Design review of a minibinder against FliT

A lone tryptophan marked the binding site on flagellar protein FliT from Noviherbaspirillum, a largely helical surface of mixed hydrophobic and charged side chains. The binder was a 92-residue minibinder. All structures and outcomes were computed, with no experimental confirmation.

Target sequence: MAMSSEEVIRLYENVSTLTRQMLTAARSNDWDALHRLEQACADQVEVLRHGQPAPALPAELRARKVRLLQSILADDREIRNITEPSLHQLSRLLQGVAQRPSQRDGHNGHGGHNGHSGHKG

Starting binder: DDEERQLEQMIKFFMGGTRTYRLAAALLDEDDEYADEEEYEKKWSALRKGLAKAINQGDPDAVEFLINRITKLEKKLDEKAEEIIERDAEEQ

Folding the sequences together gives this model.
Amino acid sequence: MAMSSEEVIRLYENVSTLTRQMLTAARSNDWDALHRLEQACADQVEVLRHGQPAPALPAELRARKVRLLQSILADDREIRNITEPSLHQLSRLLQGVAQRPSQRDGHNGHGGHNGHSGHKG
Amino acid sequence: DDEERQLEQMIKFFMGGTRTYRLAAALLDEDDEYADEEEYEKKWSALRKGLAKAINQGDPDAVEFLINRITKLEKKLDEKAEEIIERDAEEQ
Repeated sequence: MAMSSEEVIRLYENVSTLTRQMLTAARSNDWDALHRLEQACADQVEVLRHGQPAPALPAELRARKVRLLQSILADDREIRNITEPSLHQLSRLLQGVAQRPSQRDGHNGHGGHNGHSGHKG
Repeated sequence: DDEERQLEQMIKFFMGGTRTYRLAAALLDEDDEYADEEEYEKKWSALRKGLAKAINQGDPDAVEFLINRITKLEKKLDEKAEEIIERDAEEQ
């Protein structure tokens, strides 16, 4: 059965609340909460998609949907801004693992592994 | 190991983070002739599958490339969503 206009708005309200909670988790670097909240948010969005085609909304409810979407998108952008440095750090952490020099220098001990030989330059 | 656990948590968050795309796709499907929802969804899914594969293979150059592609797609979808939302507001 198709969802009512009020049910559609309630789903957007739920997504708005979850997104706000995700913003708090992002500010606390709580990756476990971020993952759980993202899953909860995805479930709500999936209900919206399952209810296609969406019912026509009266003008007042459509205006409320617009305000909720604007708030959700703004919060989502802020969450991405907060977490984006960790995303780029992820690629650097993987670069460190993939490019880690093979080191057997503990046995030689001298000058570490890269040899500060600045050499005759 | 705590660094590996934190890395896994970050990966799970970024791999699960399709909310913005799904909201934008729902808006595009609802609003107009820019019914490229299937094309955007296929592109998004391919990028996420590629990212998961690059992470599992330990290929940091591929990871960085795919992260940049995903970020650009997200910005494009944000801009599209803003346009659609502004048109809806104008109609009230």

Swap positions refer to the binder, and residues written like W31 belong to the target unless marked as the binder's.

Trial 1. With I to T at position 11, L to E at 23 and E to D at 41, predicted affinity sank below the running best. The variant could not be placed reliably. Previously, binder I11 had rested on L90, binder L23 had grazed Y12, V45, L69 and I72, and binder E41 had paired with R49. A charge in the greasy surroundings of position 23 was a plausible cause, though not an isolated one.

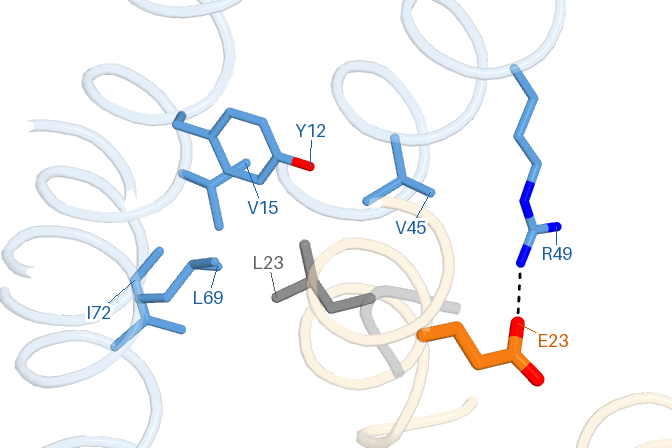
L to E at position 23, with the old side chain gray, the new one orange and target residues including Y12, V45, L69 and I72 blue. Each close-up shows one of several predicted models, with close polar atoms joined by dashes; only those that persist from model to model count as bonds in the text.

Trial 2. The variant with R to M at position 22, E to H at 41 and D to I at 61 showed about the same predicted binding. None of the new side chains held a steady contact. Salt bridges from position 22 to E46 and from positions 37 and 41 to R49 disappeared, suggesting that they added little overall.

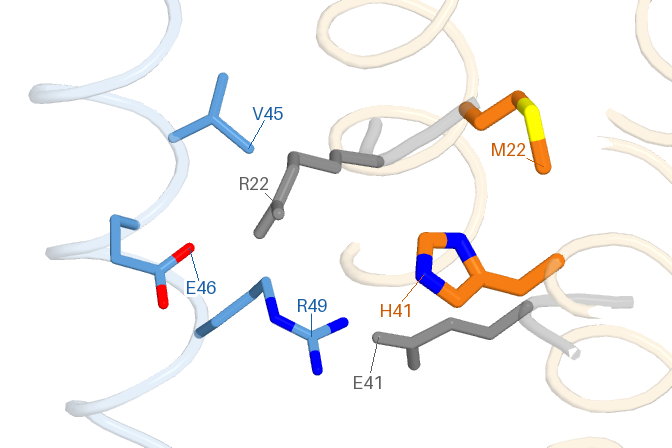
R to M at position 22 and E to H at 41, with target V45, E46 and R49.

Trial 3. Swapping L to V at position 23 left the modelled complex about as stable. Valine settled against V45 and R49, where leucine had only brushed its neighbors, but the added contact brought no clear benefit.

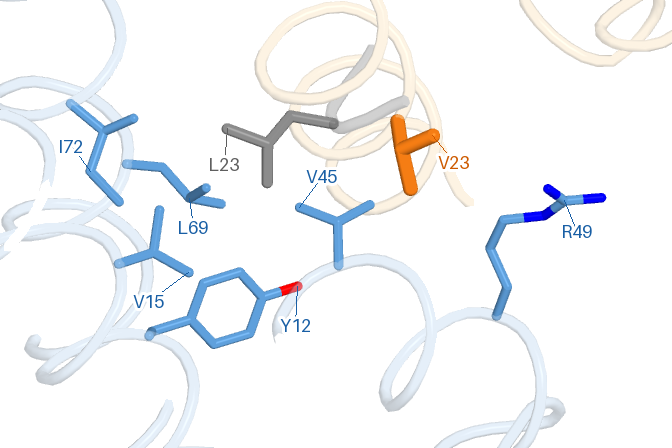
L to V at position 23, with target Y12, V45, R49 and L69.

Trial 4. E to Y at position 30, D to E at 78 and E to D at 82 gave no real change in predicted affinity. Position 30 lost its salt bridge to K65, while position 82 kept its own to R77. The longer acid at 78 reached both R77 and R80 but also approached the like-charged D76, so gains and losses may have cancelled.

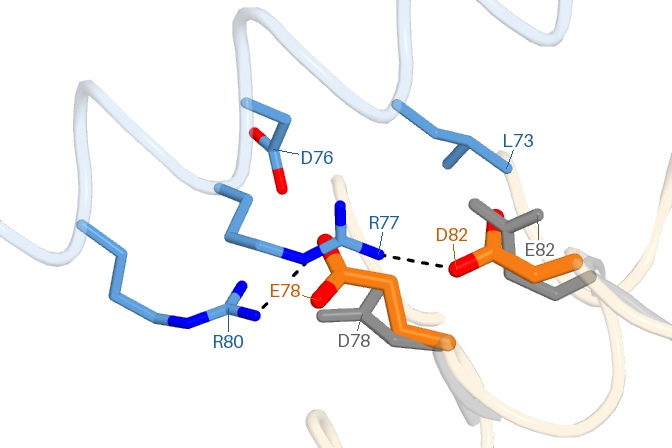
D to E at position 78 and E to D at 82, with target D76, R77 and R80.

Trial 5. After K to W at position 12, R to E at 19 and E to N at 30, expected affinity fell below the running best. No dependable binding arrangement emerged. The original residues had touched H35 from position 12, M22, C41 and D76 from 19, and K65 from 30. Replacing the salt-bridge partner of D76 with another acid may have caused repulsion, although the other swaps could have contributed.

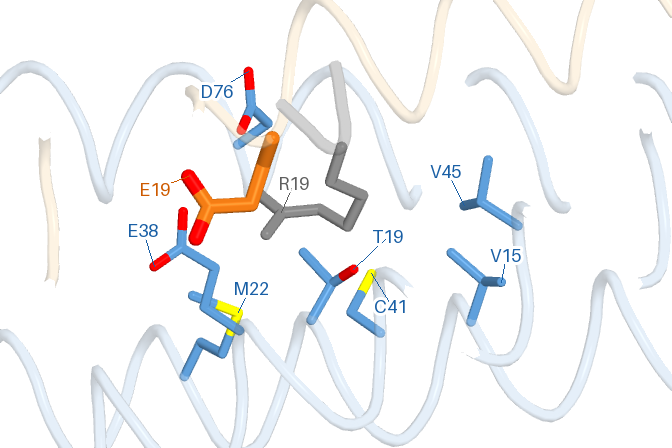
R to E at position 19, with target M22, E38, C41 and D76.

Trial 6. The variant with Q to Y at position 9, D to F at 29 and D to Y at 78 showed essentially unchanged computed binding. Position 9 added H35 to its contacts with W31 and D32, and the phenylalanine lay against R49 and Q52. Position 78 traded its R80 salt bridge for packing against L73 and a hydrogen bond to D76. These sites appeared to accept rings without needing them.

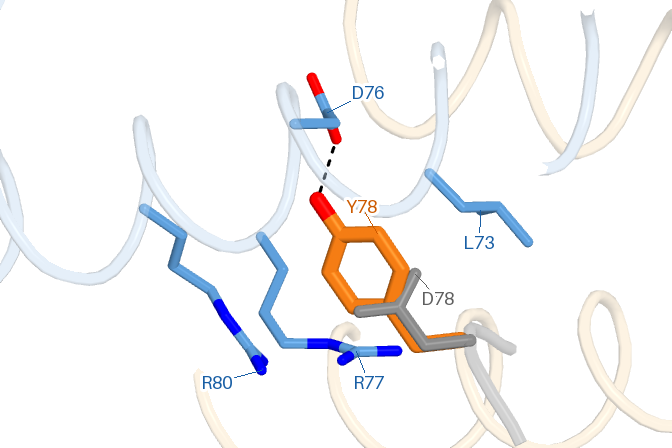
D to Y at position 78, with target L73, D76 and R80.

Trial 7. G to A at position 16, R to A at 19 and L to M at 23 left the complex's predicted stability about level. Position 16 still only skimmed E38. Alanine at 19 gave up the D76 salt bridge and most of its packing, while methionine reached Y12 and V45. Either the arginine was dispensable or the other swaps made up for it.

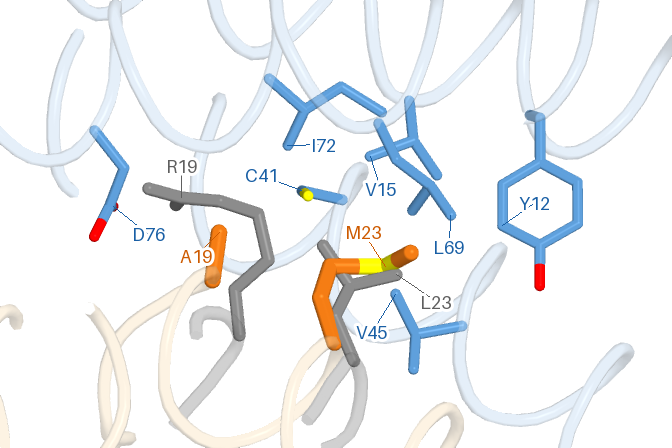
L to M at position 23 and R to A at 19, with target Y12, C41, V45 and D76.

Trial 8. Q to V at position 9, I to V at 11 and R to K at 22 brought no appreciable change in modelled affinity. The valines preserved the contacts with W31, D32 and L90. Lysine stayed on V45 but lost both the attraction to E46 and the unfavorable closeness to R49, perhaps an even trade.

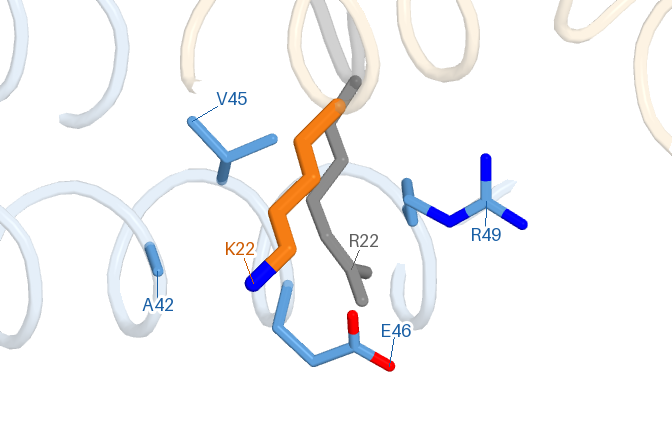
R to K at position 22, with target V45, E46 and R49.

Trial 9. With F to E at position 13, F to L at 14 and I to P at 67, predicted affinity dropped below the running best, and the binder's placement became uncertain. Binder F13 had nestled among M22, W31, L34, E38 and T83, and binder F14 against L87. An acid probably suited that largely hydrophobic patch poorly, but proline could also have disrupted the binder's fourth helix.

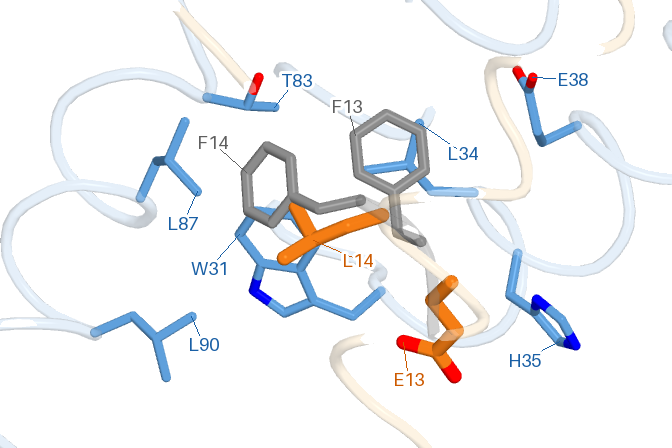
F to E at position 13 and F to L at 14, laid onto the earlier design's pose, with target W31, L34, E38 and L87.

Trial 10. The variant with R to L at position 19, D to R at 29 and I to L at 85 showed improved predicted binding and replaced the starting design as the running best. Leucine at 19 exchanged a salt bridge for packing across V15, T19, C41, I72 and D76. The new arginine hydrogen-bonded to the R49 backbone, and position 85 kept L69 and Q70 but lost L73. A better hydrophobic fit at 19 was plausible, though no swap was tested alone.

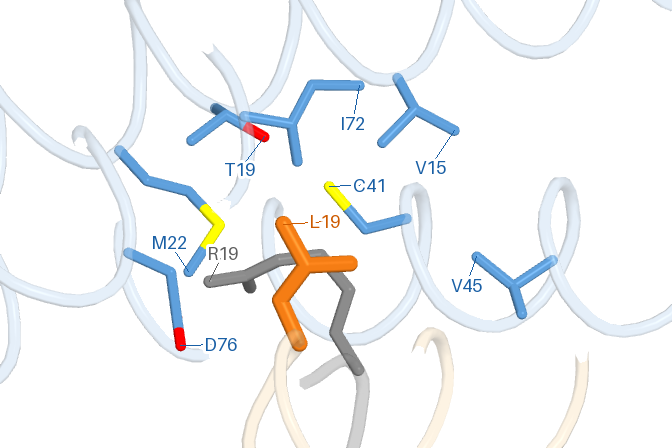
R to L at position 19, with target V15, T19, C41, I72 and D76.

Trial 11. Swapping A to I at position 26 greatly stabilized the modelled complex, and the swap was carried forward. Alanine had scarcely reached L48 and R49, whereas isoleucine packed against both. Some contacts shifted elsewhere, but the likely explanation was that the larger side chain filled spare room beside the target's leucine and the nonpolar stem of its arginine.

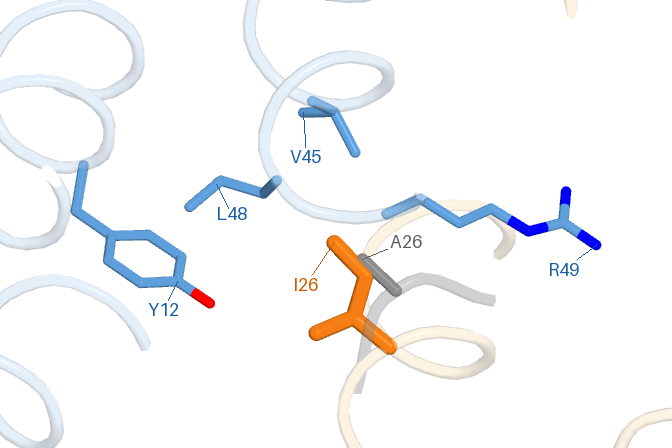
A to I at position 26, with target V45, L48 and R49.

Trial 12. E to S at position 64 produced no clear change in predicted affinity and was not kept. A hydrogen bond to H88 gave way to a glancing contact with S91, suggesting that the bond mattered little.

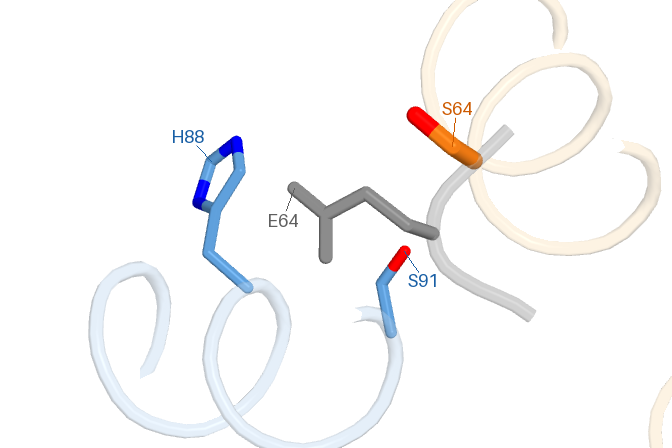
E to S at position 64, with target H88 and S91.

Trial 13. With R to Y at position 5, L to F at 19 and L to M at 85, expected affinity sank far below the running best. Position 5 lost its salt bridge to D32, while methionine kept the same partners as leucine. Phenylalanine gained E38 and V45 but lost T19, and neighboring binder T20 lost hydrogen bonds to D76 and R80. The ring may have been too bulky, though the lost salt bridge could also have mattered.

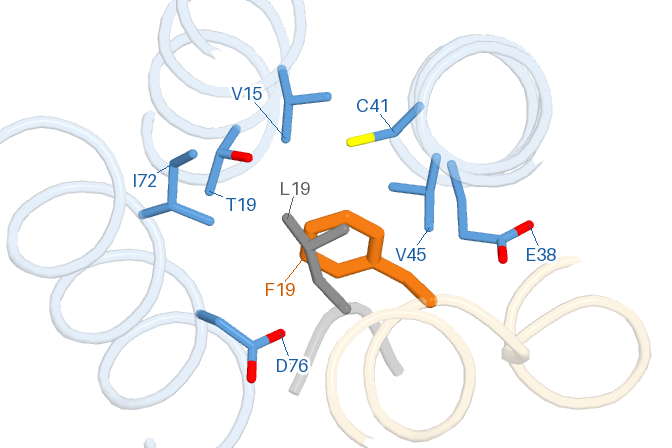
L to F at position 19, with target V15, E38, C41, V45 and D76.

Trial 14. The variant with E to K at position 82, L to S at 85 and Q to R at 92 showed sharply reduced predicted binding and had no reliable placement. Binder E82 had paired with R77, binder L85 had covered V66, L69 and Q70, and binder Q92 had leaned on R62. Positive charges near two target arginines and the loss of a hydrophobic side chain were all possible causes.

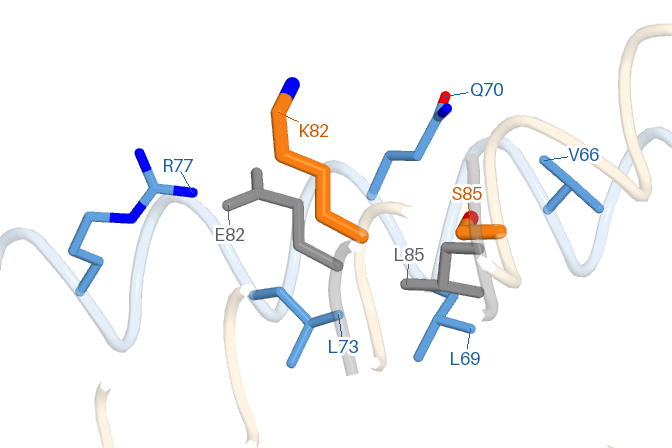
L to S at position 85 and E to K at 82, with target V66, L69, Q70 and R77.

Trial 15. G to Q at position 17, P to G at 60 and D to E at 88 stabilized the predicted complex, and all three were kept. Each new residue met the target only lightly, and position 60 lost its packing against Q95. Binder D61 gained a hydrogen bond to Q95, but other contacts vanished, so the contacts did not clearly explain the gain.

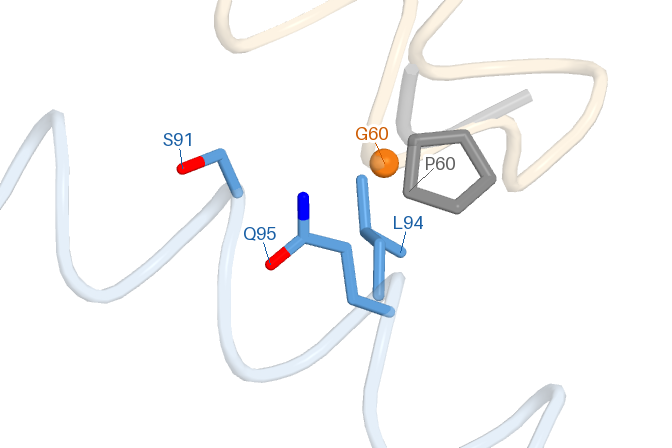
P to G at position 60, with target S91, L94 and Q95.

Trial 16. L to E at position 27 caused a large loss in computed affinity. Leucine had only grazed L69, while glutamate packed there, hydrogen-bonded to Y12 and formed a salt bridge with K65. However, binder E30 lost its own bridge to K65, and binder V63 left L94. Partly burying a charge may have cost more than the new bonds returned.

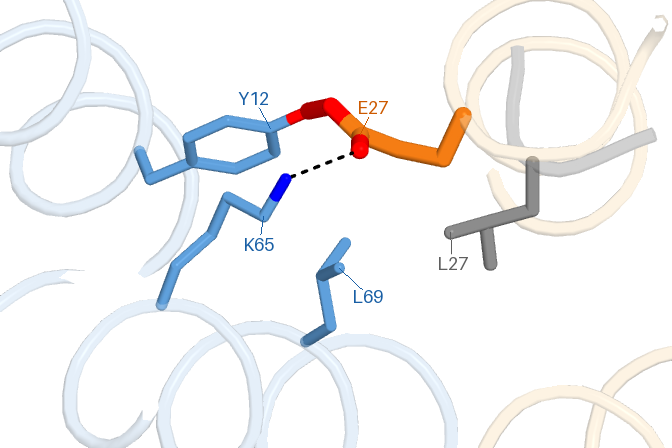
L to E at position 27, with target Y12, K65 and L69.

The best design overall came from trial 15 and carried the swaps of trials 10, 11 and 15. Its interface was modelled with confidence, and it was predicted to bind far better than the start.

Final binder: DDEERQLEQMIKFFMGQTLTYRLAAILLREDDEYADEEEYEKKWSALRKGLAKAINQGDGDAVEFLINRITKLEKKLDEKAEEILEREAEEQ

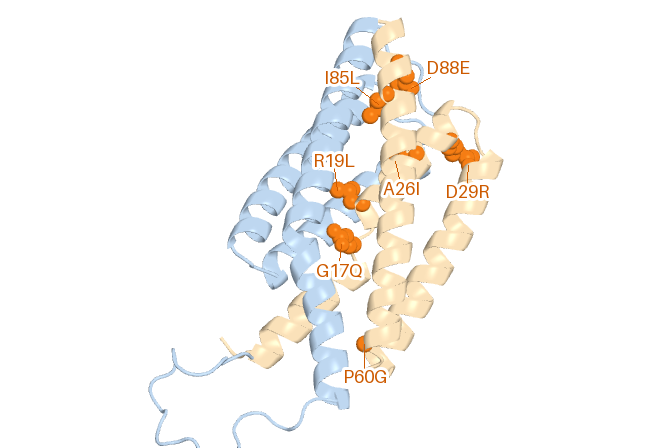
The whole final complex, with the target pale blue, the binder pale orange and side chains that differ from the start as orange spheres.

The predictions favored medium-sized hydrophobic side chains along the binder's second helix. Isoleucine at position 26, against L48 and R49, had the clearest support. Leucine at 19, near C41 and D76, belonged to an improved combination, and position 23 accepted leucine, valine or methionine. On the less direct evidence of grouped swaps, the predictions also favored keeping phenylalanines at 13 and 14 beside W31, leucine at 85 against V66 and L69, and an acid at 82 facing R77. Glutamine at 17, glycine at 60 and glutamate at 88 helped as a set, while polar contacts from 22, 30, 64 and 78 appeared replaceable. The clearest swap to avoid was glutamate at 27. Acids at 13, 19 or 23, phenylalanine at 19, proline at 67, lysine at 82 and serine at 85 were also disfavored, though each was seen only alongside other swaps.